Client: The target is a PIN domain-containing protein from a Candidatus Bathyarchaeota archaeon, possibly just one domain of it: MNGKSVYLDTSSLLKRYLEEKGSQVVDKVYEESEKGNIKAVFSIWNVGEALGVLDRYRRRNLLSSEDFDTAVKGLISESMKMSRLGSMEILPISSTSLVESWLLVLKHQIYVADALQISSSKESQCTLFLGADSKLIQAAIKEKLNAVNIETEPQDAINLLNSV

The starting nanobody, numbered sequentially along the chain, is: QVQLQESGGGLVQAGGSLRLSCAASGSISNIKLMGWYRQAPGKEREFVATIVGVDITKYADSVKGRFTISRDNAKNTVYLQMNSLKPEDTAVYYCAVSRRSIVLKISDIAYWGQGTQVTVSS

Predicted starting complex, target first:
């Protein structure tokens, strides 16, 4: 373990493949992971959520079928490559993280998928939690995670990546 | 940071042709998409054409069949060949790049050139 693990929520993960606010922060995560300075982390649940979001964009005509295929292929192939190289860890859903997520739902009144991301980050001992949803970030902070909203505070995230 | 330098604009008669160029420099190793956008006086900036890699191209309906986008990866340069120009093509043309293959909104693009004026007289 190289001791620096950065959790990406679903919205952050998608910013790797769609040009959005905060994409430059996610690029920094992937660059530093490929250099071996950090490890990018997310849950297998995040893959399913990302596919759902991309499919919804396609069904709402925000993405063409070709762009949908390109984004899905990029997500899967890059994640498999980086995981194989040790630059990325895709977490399974453990019983411990799942049960903790139920408690986090009740404690913070957040959606269970968001709670699972928090519990997964804690179980993996991630040193930084990146997201784009203010409610998720606030709950993560209350859970003592070092969490940053990469759309509203991208420079803070970059600064933490340089110091992690 | 990425710096973009456009060239090739100017004044041309309707039916004529122009070739725009845009050279990218700086932190360019991971650029996937290069493209052209334009802004006519009093209008919002609009999509013209994009290229991903060397062969995946997209065009606005208004320019299909008349404009051709191409890319020289060795020079990190994107080109827009504009044929059969019409007065409606008059605009400032902007080069843009992205490290992603997909742009949902023009407002999310981070890297733009300064623009080059294209004027098509009747």
């Amino acid at each position: 373990m190289n001791g620096k693990s950065v959790y990406l929520d679903t919205s952050s993960l998608l910013k790797r493949y769609l040009e959005e606010k905060g994409s430059q922060v996610v690029d920094k995560v992937y660059e530093e992971s490929e250099k071996g300075n950090i490890k990018a982390v997310f849950s297998i649940w995040n893959v399913g959520e990302a596919l759902g979001v991309l499919d919804r964009y396609r069904r709402r005509n925000l993405l063409s079928s070709e762009d949908f295929d390109t984004a899905v292929k990029g997500l899967i192939s890059e994640s498999m490559k980086m995981s194989r190289l040790g630059s990325m860890e895709i977490l399974p859903i453990s019983s411990t993280s799942l049960v903790e997520s139920w408690l986090l739902v009740l404690k913070h009144q957040i959606y269970v998928a968001d709670a699972l991301q928090i519990s997964s980050s804690k179980e993996s001992q991630c040193t930084l939690f990146l997201g784009a949803d203010s409610k998720l970030i606030q709950a993560a902070i209350k859970e003592k995670l070092n969490a940053v909203n990469i759309e509203t505070e991208p420079q803070d995230a970059i600064n933490l990546l340089n110091s992690v | 940071q990425v710096q973009l330098q456009e060239s090739g604009g100017g004044l041309v008669q309707a039916g004529g042709s122009l070739r725009l160029s845009c050279a990218a420099s700086g932190s360019i190793s991971n650029i996937k998409l290069m493209g052209w956008y334009r802004q006519a006086p009093g209008k919002e900036r609009e999509f013209v054409a994009t290229i991903v890699g060397v062969d995946i191209t997209k065009y606005a309906d208004s320019v299909k069949g008349r404009f051709t986008i191409s890319r020289d990866n060795a020079k990190n340069t994107v080109y827009l060949q504009m044929n059969s120009l019409k007065p409606e093509d008059t605009a400032v043309y902007y080069c843009a790049v992205s490290r992603r293959s997909i742009v949902l909104k023009i407002s999310d693009i981070a890297y733009w050139g300064q623009g080059t004026q294209v004027t098509v007289s009747s």

Consultant: Every structure and every effect on binding here is a computed prediction, not a measurement.

Client: The first trial combines G53S, R100Q and S101L. In the binder, Gly53 has no steady contact, Ser101 grazes target Thr70, and Arg100 lies along target residues 16 to 19, forming salt bridges with Glu19 and Asp27. Is this variant going to bind worse?

Consultant: No, it is predicted to bind better, and all three mutations carry forward. Gln100 hydrogen-bonds to target Asp27 and the Lys15 backbone. Leu101 rests against target Thr70, and the backbones of Leu101 and Ile102 hydrogen-bond with target Tyr17. Ser53 makes no steady contact. Closer backbone pairing may outweigh the lost salt bridges, but no single mutation can take the credit.

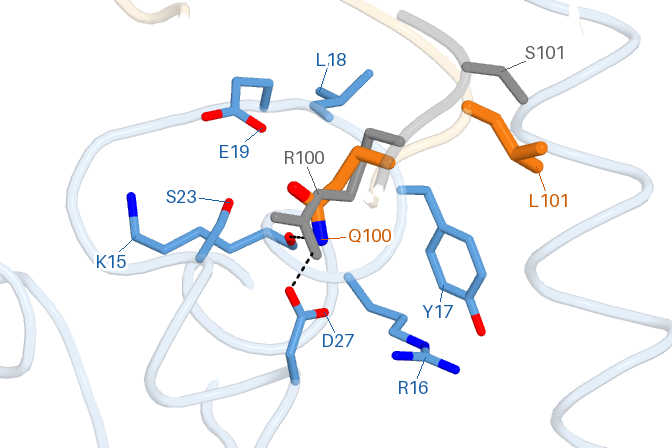
R100Q and S101L near target Tyr17, Glu19 and Asp27, with old side chains gray, new ones orange and target residues blue. In every panel, a dashed line is a polar contact in that particular model; the text counts only contacts that most of the models share.

Client: Next come Q100R, D108N and I109V. Gln100 bonds to target Lys15 and Asp27, Asp108 touches target Glu19 and Glu20, and Ile109 brushes Glu19. Do they bring stronger binding than the best design so far?

Consultant: No, predicted binding weakens sharply, and no reliable complex emerges. Arginine may no longer suit the altered loop, though the other mutations could contribute.

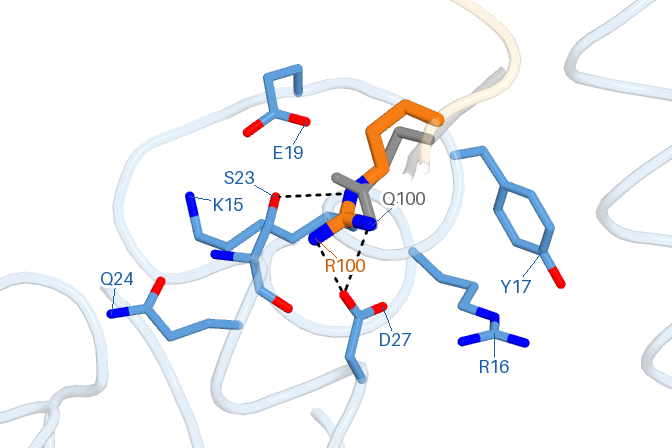
Q100R near target Arg16, Glu19 and Asp27.

Client: Ala110 only skims target Glu19. Does A110P make the nanobody bind better?

Consultant: Yes, predicted binding goes up, and the proline stays. Pro110 and Val103 now both nestle against target Glu19, although Gln100 loses its bond to target Lys15. Proline restricts the backbone and may steady the base of CDR3.

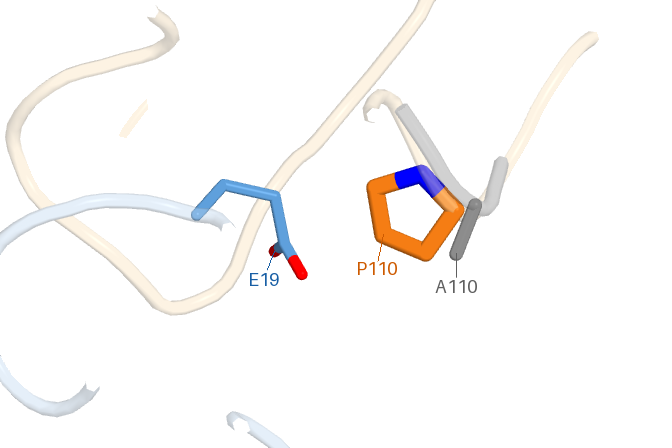
A110P beside target Glu19.

Client: Ser98 hydrogen-bonds to target Glu19, which Pro110 also touches. Do S98V and P110Y push affinity up or down?

Consultant: Far down, by prediction, with no trustworthy pose. Valine lacks serine's hydroxyl, and tyrosine replaces a compact ring with a bulky one. Either could upset the fit around Glu19.

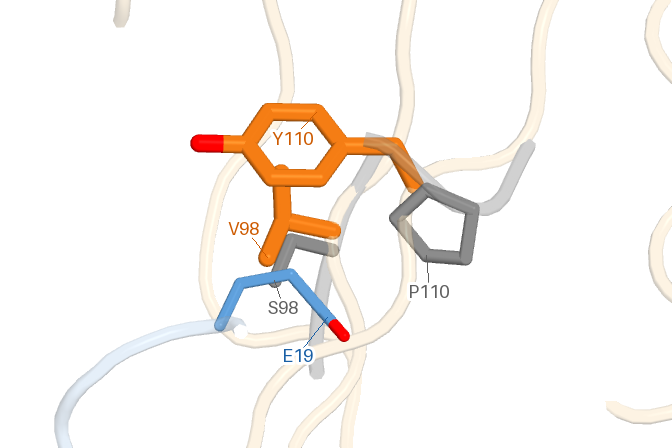
S98V and P110Y laid onto the earlier pose, beside target Glu19.

Client: What about Q100R with P110A? Gln100 reaches target Ser23 and bonds to Asp27, while Pro110 meets target Glu19. Will this bind worse?

Consultant: Yes, far worse in the prediction, with no dependable placement. This is the first trial's design with only Arg100 restored, which implicates the arginine. The starting design accommodates it, so the problem seems to depend on Leu101 or Ser53.

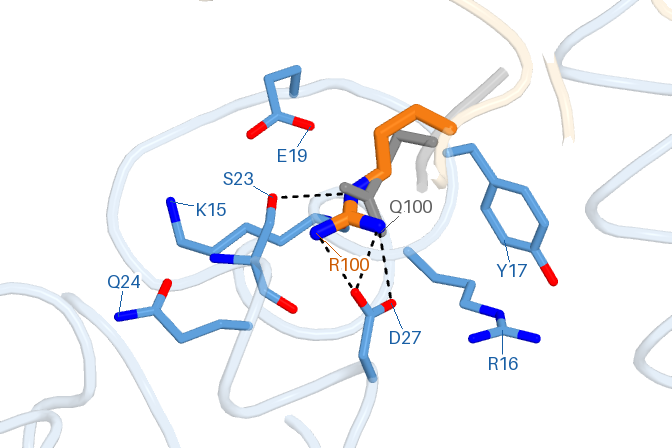
Q100R near target Glu19, Ser23 and Asp27.

Client: S98K alone replaces the serine that bonds to target Glu19. Does stronger binding result?

Consultant: No, computed binding falls steeply and the pose becomes uncertain. Lysine looks like a natural partner for glutamate, but this spot probably needs a short hydrogen-bond donor more than an opposite charge.

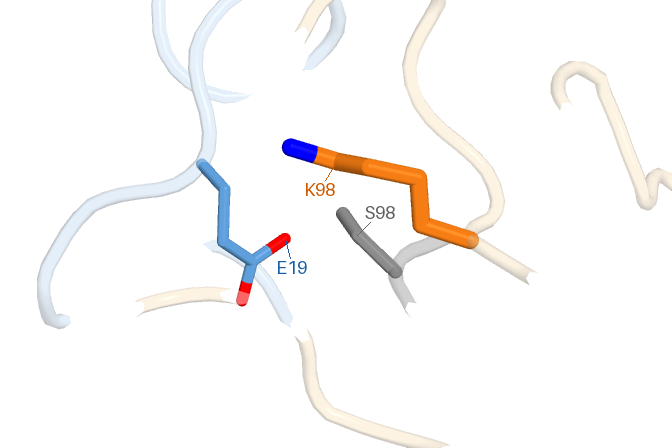
S98K beside target Glu19.

Client: Now Q100R with I102V. Gln100 bonds to target Asp27. Ile102 touches target Leu18, Asp67 and Thr70, and pairs its backbone with Tyr17 and Glu19. Does binding improve?

Consultant: No, it is predicted to be much worse, without a credible complex. Valine may fill the space less well, but Arg100 could explain the loss by itself.

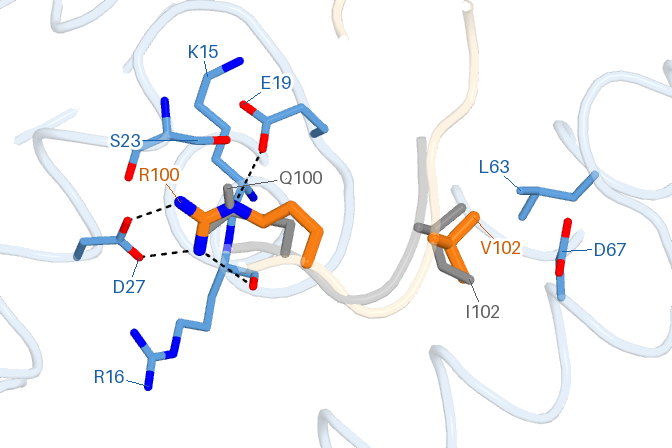
Q100R and I102V near target Glu19, Asp27 and Asp67.

Client: Lys58 in CDR2 forms a salt bridge with target Asp67, and Ser98 bonds to target Glu19. Which way do K58R and S98M move affinity?

Consultant: Steeply down, as modelled, with no settled pose. Arginine keeps the charge, so I suspect methionine, which cannot replace the hydroxyl's bond, but the two are not separated.

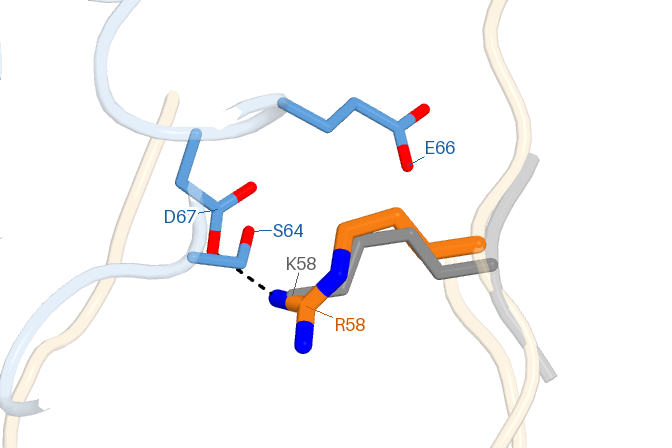
K58R near target Ser64, Glu66 and Asp67.

Client: Ser98 and Val103 both contact target Glu19. Is the variant with S98H and V103H going to bind worse?

Consultant: Yes, much worse is the prediction, and its position is unresolved. Histidine can donate a hydrogen bond, but these rings may crowd the glutamate.

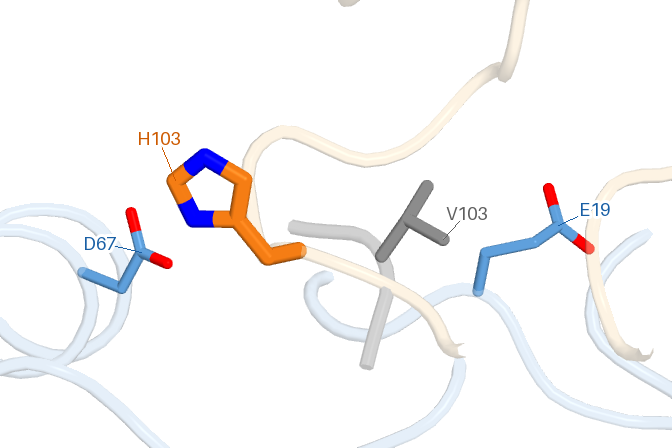
V103H laid onto the earlier pose, near target Glu19 and Asp67.

Client: Consider K32D, S98G and D108N. Lys32 in CDR1 sits near the like-charged target Arg16, while Ser98 and Asp108 contact target Glu19. Do they strengthen binding?

Consultant: No, predicted binding weakens greatly, leaving no convincing pose. Any relief of charge repulsion is not enough. Glycine adds no bulk, so the missing hydroxyl may matter, though the other mutations cloud that reading.

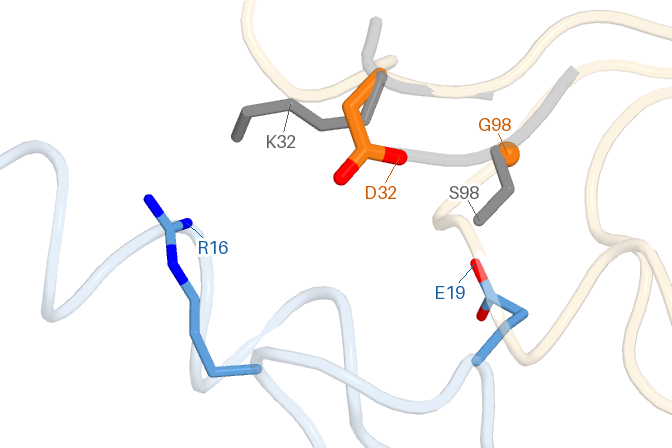
K32D and S98G laid onto the earlier pose, near target Arg16 and Glu19.

Client: Leu101 touches target Thr70, Ile102 touches target Leu18, Asp67 and Thr70, and Asp108 meets target Glu19. Do L101Y, I102N and D108N improve binding?

Consultant: No, it is computed to be far worse, with no reliable arrangement. Polar asparagine probably suits Leu18 poorly, and tyrosine may be too bulky.

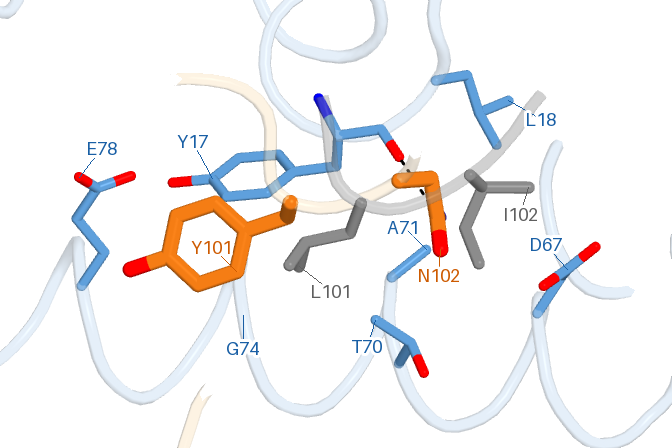
L101Y and I102N near target Tyr17, Leu18 and Thr70.

Client: Neither Ile106 nor Ile109 has a steady target contact. What's your view on I106V with I109F: up or down?

Consultant: Up, according to the prediction, and both carry forward. Neither new residue holds a steady contact either, so the contacts do not explain the gain. An effect on CDR3's own shape is possible.

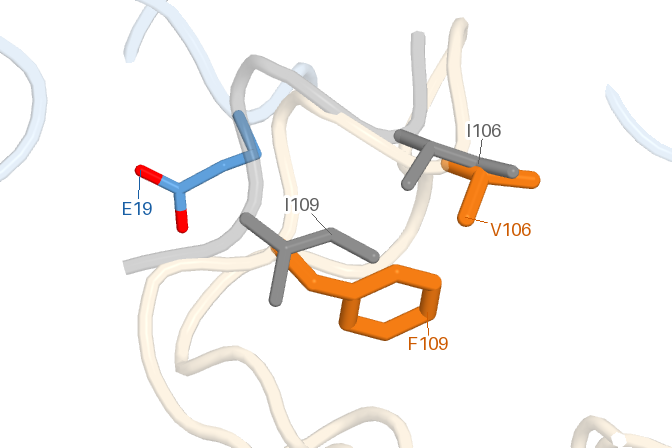
I106V and I109F, with target Glu19.

Client: Then Q100R, V106I and P110Q. Gln100 bonds to target Asp27, Val106 has no steady partner, and Pro110 leans on target Glu19. Will binding be worse?

Consultant: Yes, far worse as modelled, with no dependable pose. That fits the earlier trouble with Arg100, and losing proline's rigidity may add to it.

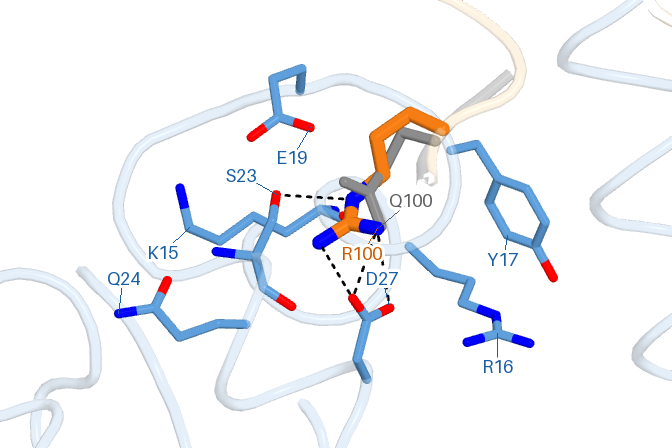
Q100R near target Tyr17, Glu19 and Asp27.

Client: Ile102 lies against target Leu18, Asp67 and Thr70, Leu104 against target Tyr57 and Leu63, and Asp108 grazes target Glu19. Do I102A, L104R and D108Y give stronger binding?

Consultant: No, predicted binding drops heavily, and no clear complex forms. Alanine removes nonpolar surface and arginine brings charge to a hydrophobic patch, both plausible causes.

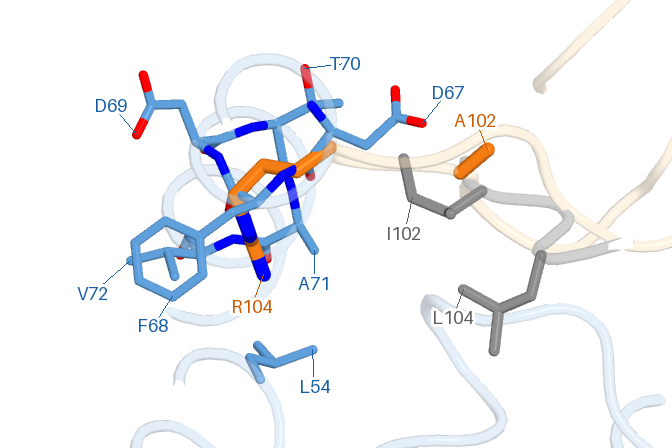
I102A and L104R laid onto the earlier pose, near target Leu54, Asp67 and Thr70.

Client: Gln100 bonds to target Asp27, and Leu101 contacts target Tyr17 and Thr70. Do Q100G and L101I make it bind better?

Consultant: No, it is expected to bind much worse, and the pose is doubtful. Glycine gives up glutamine's side-chain contacts, while isoleucine's branch near the backbone might disturb pairing with Tyr17.

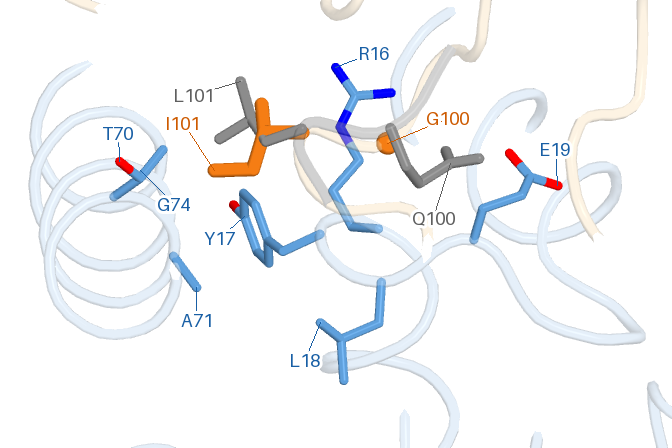
Q100G and L101I near target Tyr17, Glu19 and Thr70.

Client: Ser29 has no steady contact, Lys58 pairs with target Asp67, and Leu101 contacts target Tyr17 and Thr70. Do S29L, K58L and L101Y raise or lower affinity?

Consultant: They lower predicted affinity greatly, despite new contacts. Leu29 meets target Glu31, Leu58 meets target Glu66, and Tyr101 touches target Tyr17, Thr70 and Gly74. Binder Asn30 and Lys32 reach target Glu34 and Glu78, suggesting a shifted pose. These apparently cannot make up for losing the Asp67 salt bridge and position 101's backbone bond.

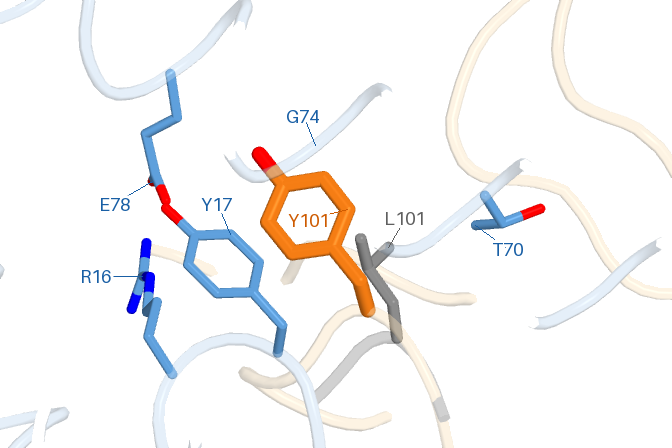
L101Y near target Tyr17, Thr70 and Gly74.

Client: Take S29Y, V103N and D108R. Ser29 has no steady partner, Val103 touches target Glu19, and Asp108 skims it. Is this going to bind worse?

Consultant: Yes, far worse by prediction, with no trustworthy placement. Adding positive charge near target glutamates is not enough here, and the cause cannot be pinned on one mutation.

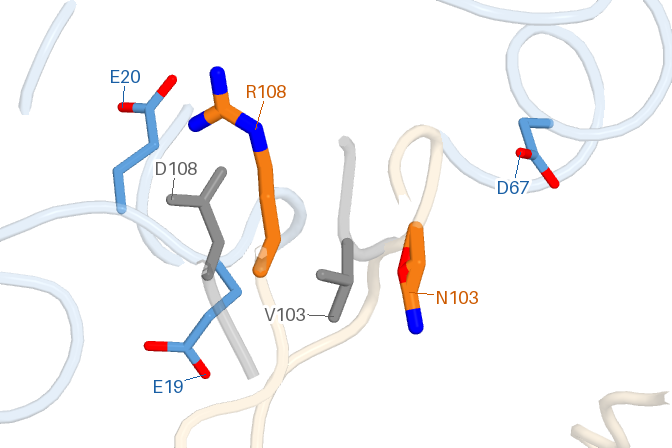
V103N and D108R laid onto the earlier pose, near target Glu19, Glu20 and Asp67.

Client: I102L changes the residue touching target Leu18, Asp67 and Thr70. Does it bind more strongly than the best design so far?

Consultant: No, predicted binding weakens. Leu102 keeps the backbone bonds to target Tyr17 and Glu19 and still touches Leu18 and Asp67, but trades Thr70 for Ala71. The two side chains are the same size, so shape probably matters.

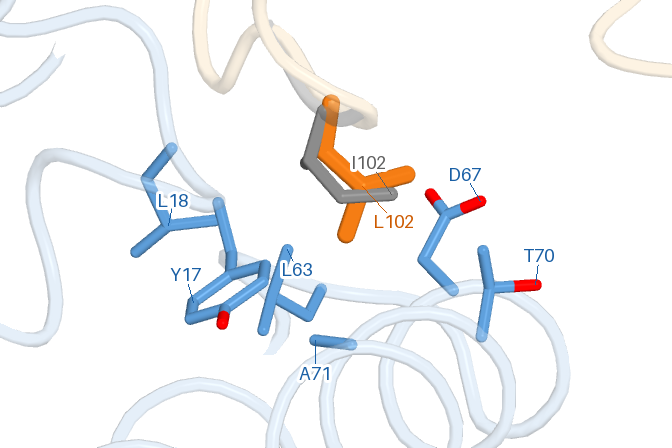
I102L near target Leu18, Asp67, Thr70 and Ala71.

Client: Which design is best overall?

Consultant: The one carrying G53S, R100Q, S101L, I106V, I109F and A110P. It has a confidently modelled interface and is predicted to bind far better than the start: QVQLQESGGGLVQAGGSLRLSCAASGSISNIKLMGWYRQAPGKEREFVATIVSVDITKYADSVKGRFTISRDNAKNTVYLQMNSLKPEDTAVYYCAVSRQLIVLKVSDFPYWGQGTQVTVSS

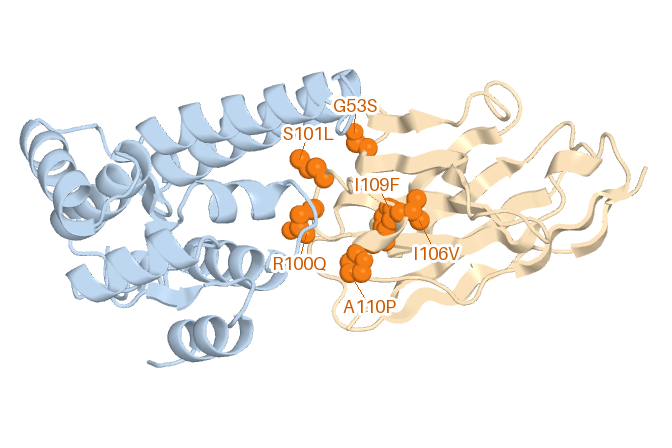
The final complex, with the target pale blue, the binder pale orange and side chains that differ from the start as orange spheres.

Client: What does this target want from a binder?

Consultant: The predictions favor a CDR3 whose backbone, at positions 101 and 102, pairs with target Tyr17 and Glu19. Around target Glu19, they favor a small hydroxyl at binder position 98 and compact nonpolar residues, Val103 and Pro110. Neutral, polar Gln100 reaches target Asp27. Leu101 covers target Thr70, Ile102 fits against target Leu18, and Leu104 covers target Tyr57 and Leu63. Lys58 supplies a salt bridge to target Asp67.

They disfavor replacing Ser98, restoring Arg100 in the revised loop, and even swapping Ile102 for leucine. Bulky, polar or charged replacements at the nonpolar positions also look risky, though that evidence comes from combined mutations. Despite this site's many acidic residues, fit appears to count for more than added positive charge.